Student: Which surface of the target, a TlpA family protein disulfide reductase from Bacteroidota, does this minibinder cover?

Tutor: A patch made mostly of loops, with some adjoining helix, which the binder meets with its second helix and the loop that follows. The structures and outcomes we discuss come from prediction, not measurement, so real binding may differ.

Student: Here is the target: MAYLFQAEDKFGNNFNLERFIGKVVFFDTWATWCGPCINHRPKVLKFAEKYRNNDEVEILLISVDSSKDKWLSFLDKENQEFGKNLFIENGMRTEFGDNYNIKSIPRYILIGKDGKIINSNINEPSLAVENEIENALREK

And the starting binder, our first parent sequence: DPDELPPAERRRRGRRLYAAYRRHRREHPELSPFDAFYEFANENDDEFGRVTRGAPSGSPEAFEAYMRRLI

Computed backbone of the complex, before any changes:
Amino acid sequence: MAYLFQAEDKFGNNFNLERFIGKVVFFDTWATWCGPCINHRPKVLKFAEKYRNNDEVEILLISVDSSKDKWLSFLDKENQEFGKNLFIENGMRTEFGDNYNIKSIPRYILIGKDGKIINSNINEPSLAVENEIENALREK
Amino acid sequence: DPDELPPAERRRRGRRLYAAYRRHRREHPELSPFDAFYEFANENDDEFGRVTRGAPSGSPEAFEAYMRRLI
């Protein structure tokens, strides 16, 4: 079973990964200070947009910044709402980073409907990743 | 990309950023390399993000290797 981390949304509501059991979960671990994460951001957001109306898939966009205000300011400037934007304060230095062994970002992880990790270091969004999601959706 | 720096400017700002990073490491010997990197990156997020657009990832090792190539 994947570690059931907690994160908060931009309104301060707490979310636990357990809420998404039964769905295929793709999550992107990023930060505002991470140049390569920022370079990937447009592709990740377009990927999230593609799945916006699919109730069986959750695209989570998890910031591991130390400052919630910097994260929120970045989102405001970006001005788009695709995917579920979540925040784990200092996430790479917490149980989240430890349990997923996240030592470098961007980091993409695919979790199946049963809450088990399918791929702990999946590639950035692409047709191959879409095929992985489709395969995961077909599994019981 | 409106936030992407021209190559020469990235090198110049990269040199300044890396010097500041090295000072941060010296001023905080109690922090592990990972903790010092993470703290510095978060404290300098805008400049760090702009300079590291060419790096393969956000980690202390990737940053060090990238900076050696950049400057």

Does the pair N42S and D45S, in the binder's second helix, compromise recognition of the target?

Tutor: No, predicted recognition improves. N42 hydrogen-bonds with the target's W33, S66 and K70, while D45 bonds to T32 and forms a salt bridge with K70. The serines keep less: S42 bonds to S66, and S45 rests against W33. Lost bonds don't explain a gain, though small side chains may fit more easily. Neither substitution can be credited alone, and both enter the parent sequence.

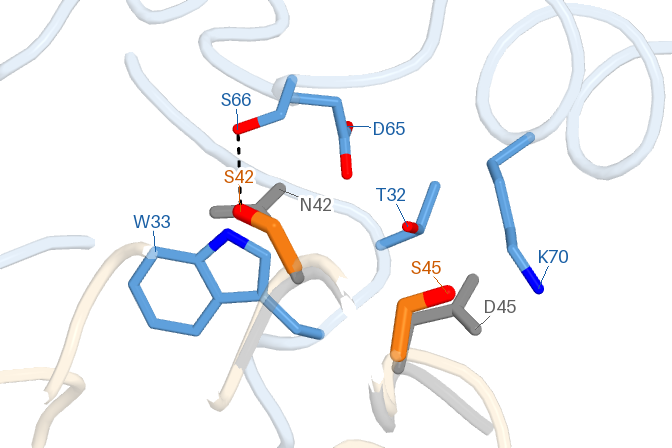
N42S and D45S near the target's T32, W33, S66 and K70, with old side chains gray, new ones orange and target residues blue. Here and below, any dashes link polar atoms that lie close in one sampled model; some don't hold up in repeat predictions, and the text doesn't count them.

Student: Up, down or flat: how do F34Y and F48L, in the same helix, affect binding?

Tutor: Down, in the prediction. F34 lies against the target's M92 and K103, whereas tyrosine only grazes K103. L48 still meets the target's W33, but the binder's Y38 loses its contacts with V64, N90 and G91. Either substitution could be responsible, and neither is kept.

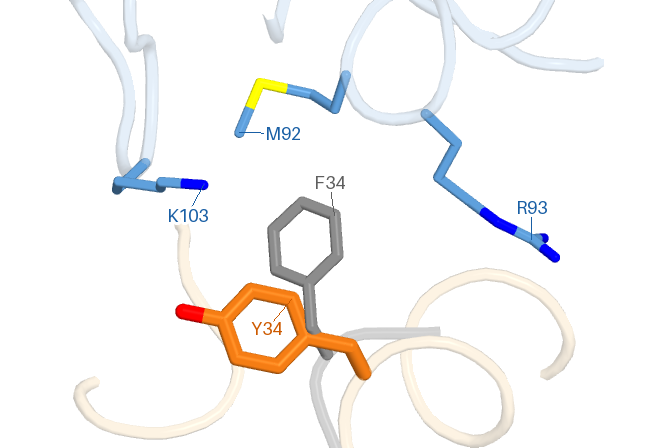
F34Y beside the target's M92, R93 and K103.

Student: How is the thermodynamic favourability of binding affected by R53Q, in the binder's loop?

Tutor: It is predicted to fall sharply. R53 stretches across the target's G35, I38 and N39, bonding to N39 through both backbone and side chain. Glutamine keeps the backbone bond but loses the side-chain bond and the I38 contact, which suggests that arginine's reach and polar tip matter.

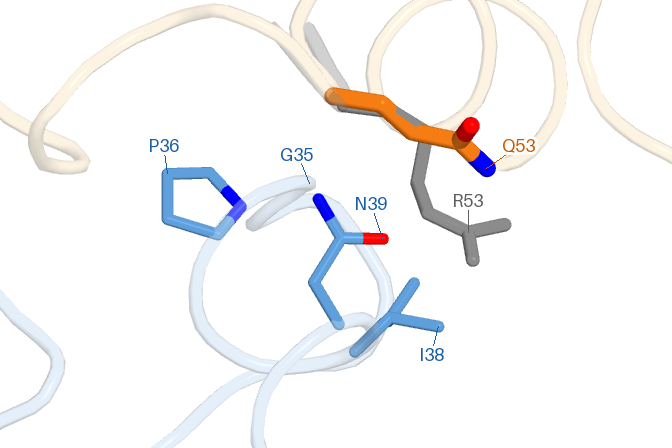
R53Q beside the target's G35, I38 and N39.

Student: Does combining A41G in the helix with R53A compromise recognition?

Tutor: Yes, predicted recognition suffers badly. In the parent sequence, A41 touches the target's W33 and R53 holds N39. The variant cannot be placed reliably on the target, so its contacts are unknown. Both substitutions remove side-chain surface, and glycine may also loosen the helix.

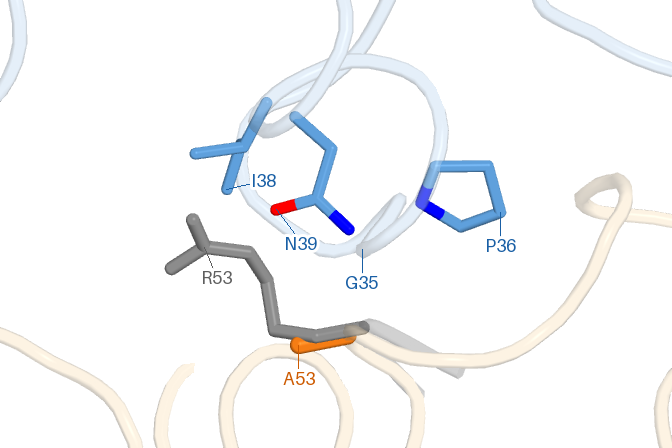
R53A with the target's G35, I38 and N39.

Student: Up, down or flat for A41S alone?

Tutor: Far down, as computed. Serine touches the target's W33 just as alanine does, so the contacts don't explain it. Possibly a hydroxyl is costly to bury against that ring, where a methyl group needs no hydrogen-bond partner.

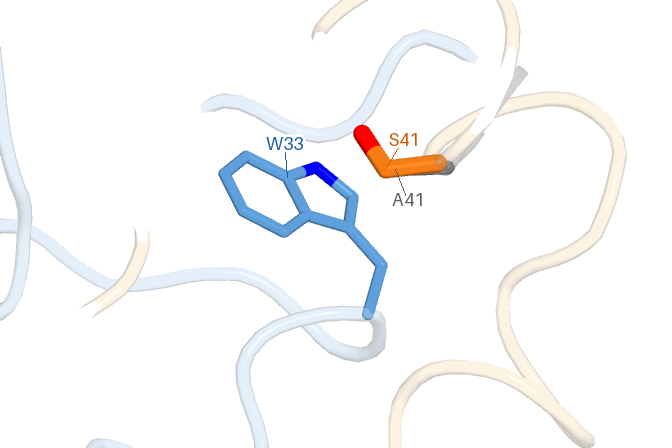
A41S beside the target's W33.

Student: What does G58A, in the loop, do to the favourability of binding?

Tutor: It is expected to rise. G58 makes a backbone-to-backbone hydrogen bond with the target's I105. Alanine preserves that, adds contact with C34, and bonds through its backbone to S104. The methyl group probably fills a little space and steadies the loop. G58A joins the parent sequence.

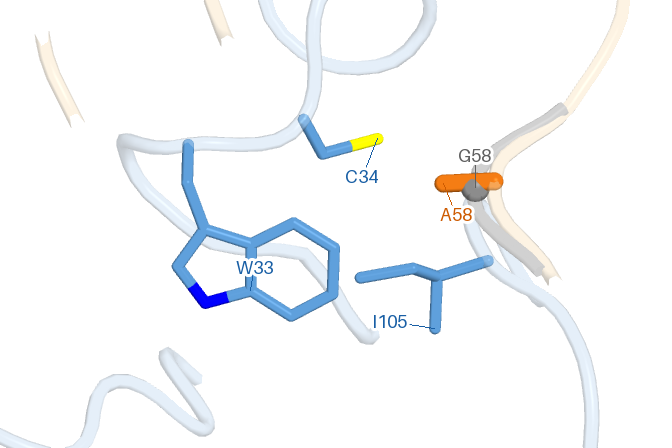
G58A among the target's W33, C34 and I105.

Student: Does P56E, in that same loop, compromise recognition?

Tutor: No, predicted recognition is essentially unaffected. Proline only brushes the target's P36, and glutamate brushes P36 and P106. So marginal a position seems able to take a charge without gaining from it. The parent sequence keeps proline.

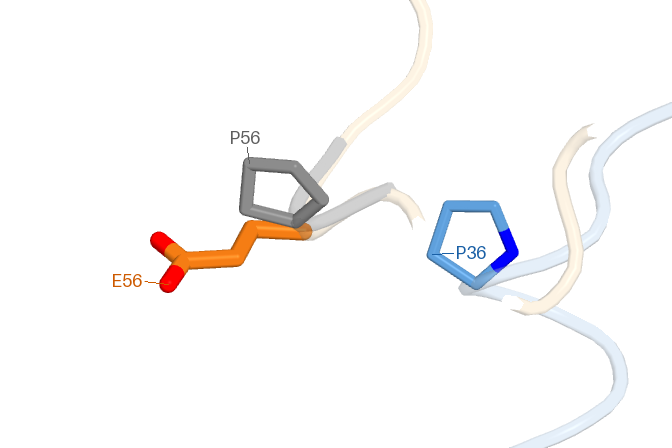
P56E near the target's P36.

Student: Up, down or flat for the loop substitutions R53G and S57N together?

Tutor: Steeply down, by prediction. Of arginine's contacts, glycine retains only the backbone bond to the target's N39. S57 hydrogen-bonds to the target's S104, while asparagine merely touches it. The helix suffers too: F37 leaves W33, and Y38 loses its bonds to G91 and M92. The blame can't be divided between the substitutions.

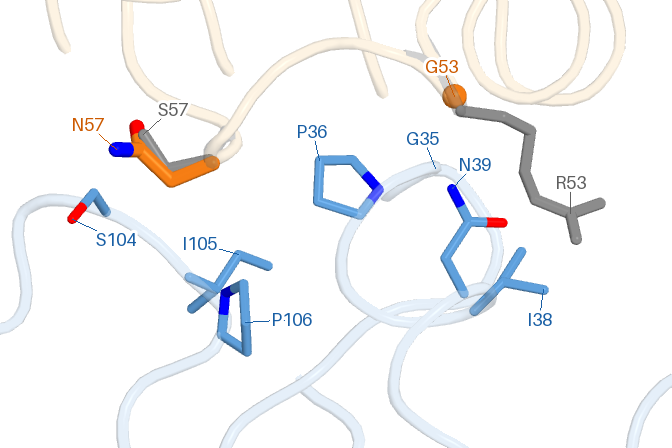
R53G and S57N with the target's G35, I38, N39 and S104.

Student: How do Y38W, in the helix, and R53L together change the favourability of binding?

Tutor: The computed favourability drops a long way. Y38 sits among the target's W33, N90, M92 and R93, bonding to the backbone of V64, G91 and M92. Tryptophan reaches I105 but loses N90 and those bonds. L53 gives up I38 and the side-chain bond to N39. Both substitutions trade polar anchoring for hydrophobic surface, apparently a poor exchange.

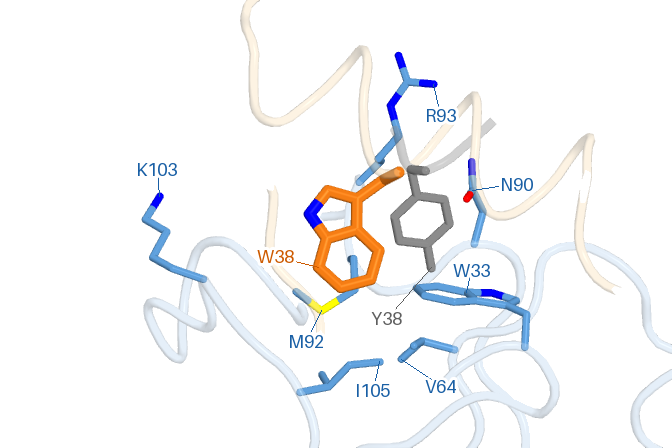
Y38W among the target's W33, V64, N90, M92, R93 and I105.

Student: Does S57D compromise recognition?

Tutor: Yes, the model has it weakening. Aspartate touches the target's S104 without serine's hydrogen bond. The binder's A58 also loses its bond to S104, though it gains contact with W33. A small, neutral hydroxyl seems to seat this loop better than a carboxylate.

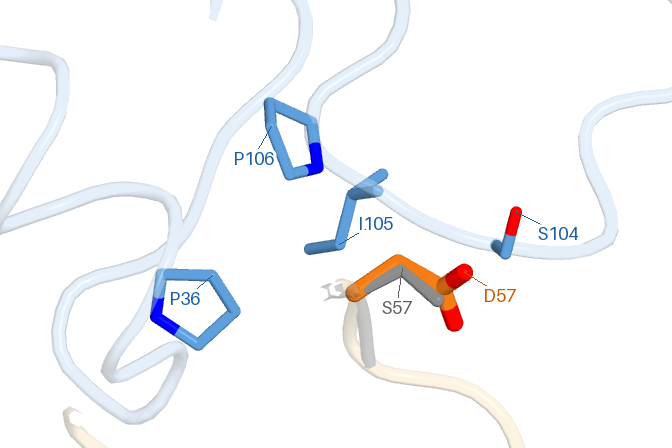
S57D near the target's P36, S104 and I105.

Student: Up, down or flat for Y38W by itself?

Tutor: Down, in the model. Tryptophan again lies against the target's W33, M92, R93 and I105 without tyrosine's hydrogen bonds, and the binder's S57 and A58 lose their bonds to S104. A larger ring apparently cannot replace the hydroxyl. The drop is smaller than with R53L included, suggesting that leucine carries its own cost.

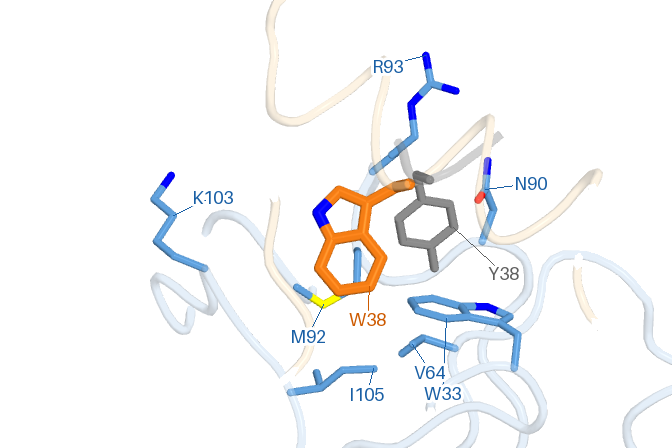
Y38W with the target's W33, V64, M92, R93 and I105.

Student: How does the favourability of binding respond to Y38D with F48M?

Tutor: It is predicted to fall heavily. D38 forms a salt bridge with the target's R93 but gives up all of tyrosine's other contacts. M48 still touches the target's W33, as phenylalanine does. The contacts point toward the missing tyrosine, although methionine may contribute.

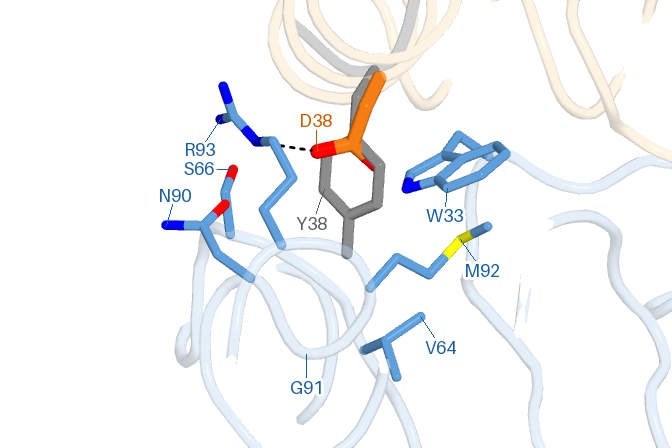
Y38D near the target's W33, V64, M92 and R93.

Student: Does F37Y, in the helix, compromise recognition?

Tutor: Yes, recognition is expected to suffer. Either ring meets the target's W33, and the added hydroxyl finds no bonding partner on the target. The binder's A58 gains contact with I105, but Y38 loses its bond to M92 and S42 its bond to S66. Perhaps the helix shifts to make room.

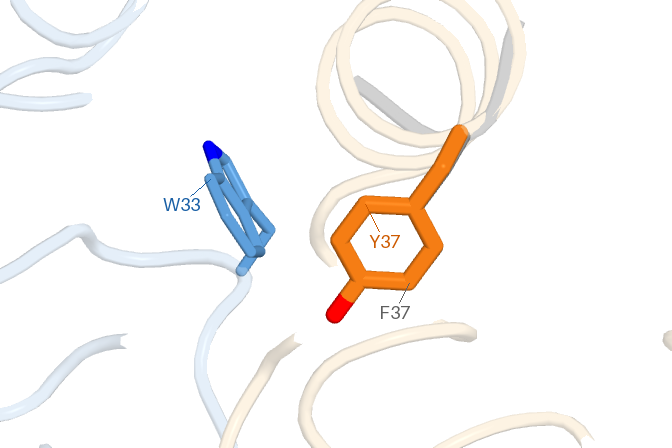
F37Y beside the target's W33.

Student: Up, down or flat for G49A, further along the helix?

Tutor: Up, as predicted. G49 forms a backbone-to-backbone hydrogen bond with the target's W33. Alanine keeps it and adds nonpolar contact with that residue. Alanine also favors helices more than glycine does, which may help. G49A is carried into the parent sequence.

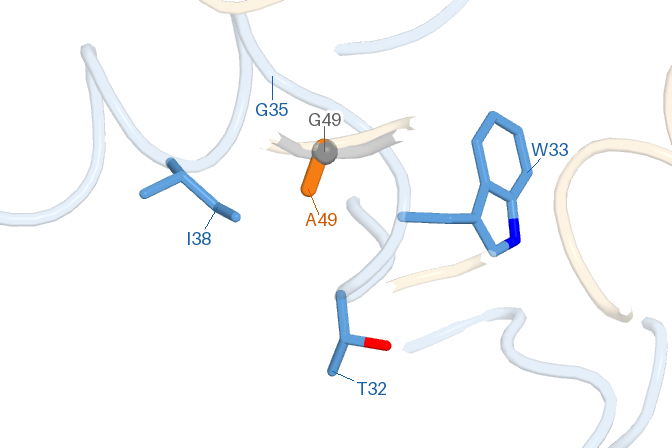
G49A near the target's T32, W33 and G35.

Student: What happens to the favourability of binding with S42H?

Tutor: The predicted favourability goes down. Serine hydrogen-bonds to the target's S66, whereas histidine only leans against it. New contacts from the binder's S45 to K70 and from A58 to W33 don't appear to compensate. The ring may be too bulky here.

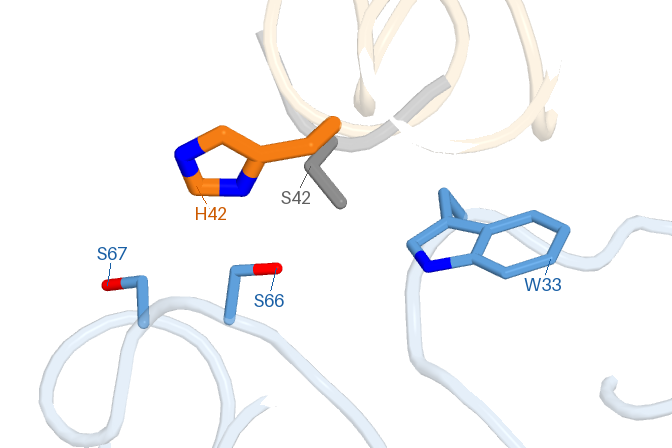
S42H near the target's W33 and S66.

Student: Does F48V compromise recognition?

Tutor: Yes, in the model it does. Phenylalanine lies against the target's W33, which the shorter valine hardly reaches, and the binder's Y38 loses its bond to M92. S45 and A58 gain the same contacts as with S42H, but these seem not to make up for the ring.

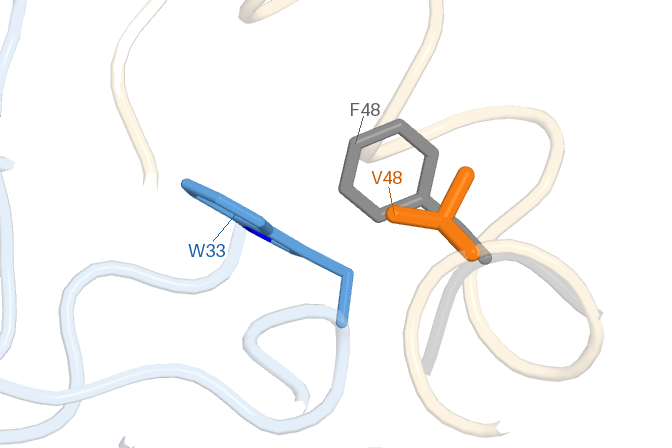
F48V beside the target's W33.

Student: Up, down or flat for S42E with R53A?

Tutor: A long way down, as computed. Glutamate keeps a bond to the target's S66 and adds bonds to W33 and the S66 backbone, but brings its negative charge close to the target's D65. A53 retains only the backbone bond to N39, and the binder's Y38 loses N90 and G91. Repulsion and the missing arginine could both contribute.

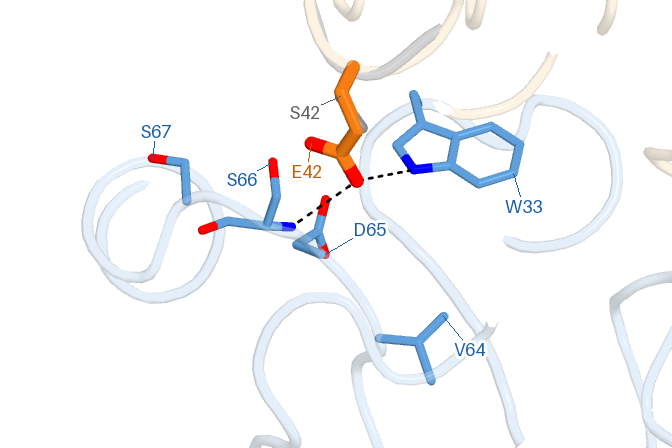
S42E near the target's W33, D65 and S66.

Student: How is the favourability of binding affected by S42H together with A55Q, in the loop?

Tutor: It is expected to drop greatly. H42 again lacks the bond to the target's S66. Q55 presses against the target's P36, which alanine only skims, while the binder's S57 and A58 lose their bonds to S104 and Y38 its bond to G91. This is worse than S42H alone, so glutamine probably adds a cost, perhaps by displacing the loop.

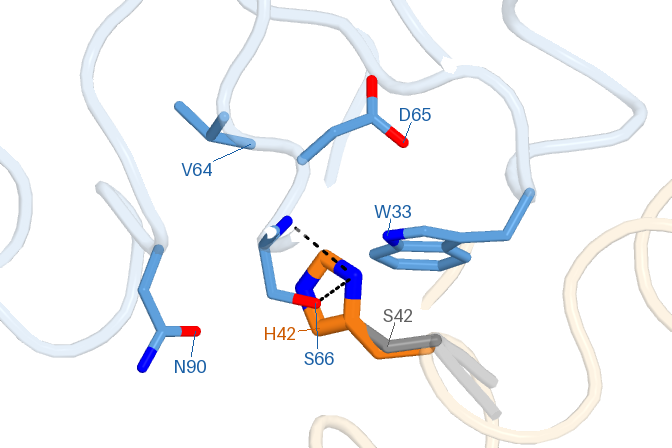
S42H near the target's W33, D65 and S66.

Student: Does F48I compromise recognition?

Tutor: Yes, predicted recognition declines. Isoleucine maintains contact with the target's W33, but the binder's Y38 loses its bond to M92, as with valine. A flat aromatic ring may suit the tryptophan better than a branched chain. F48 stays.

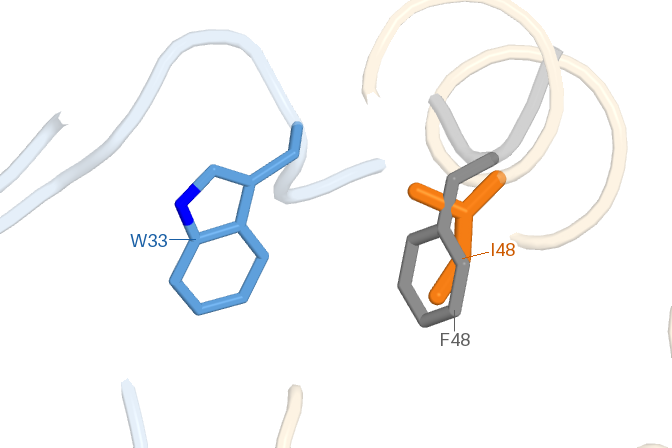
F48I beside the target's W33.

Student: Which design comes out best overall?

Tutor: The one carrying N42S, D45S, G58A and G49A. It is predicted to bind far better than the start, with a confidently modelled interface in which the binder's D46 forms a salt bridge with the target's K70.

Its sequence is: DPDELPPAERRRRGRRLYAAYRRHRREHPELSPFDAFYEFASENSDEFARVTRGAPSASPEAFEAYMRRLI

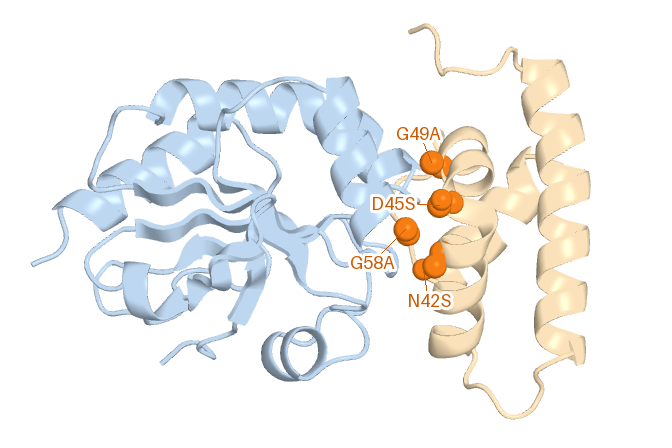
The final complex, with the target pale blue, the binder pale orange and side chains that differ from the start as orange spheres.

Student: So what does this target want from a binder?

Tutor: The predictions favor a close, largely nonpolar fit around the target's W33, with phenylalanine at binder positions 37 and 48 and alanine at 41 and 49. They favor Y38, whose ring and hydrogen bonds engage the target's V64 and N90 to R93, and R53, which spans G35, I38 and N39. Alongside these, the binder's F34 covers M92 and D35 pairs with R93, though neither is varied alone.

Small side chains are favored elsewhere: serines at 42 and 45, introduced as a pair, S57 to bond with the target's S104, and A58 against C34. Position 56 tolerates glutamate.

The predictions argue against replacing R53 or Y38, adding hydroxyls at 37 or 41, swapping F48 for an aliphatic residue, or putting histidine at 42 or aspartate at 57. The substitutions that help on their own each add just a methyl group to a glycine while preserving its backbone hydrogen bond to the target.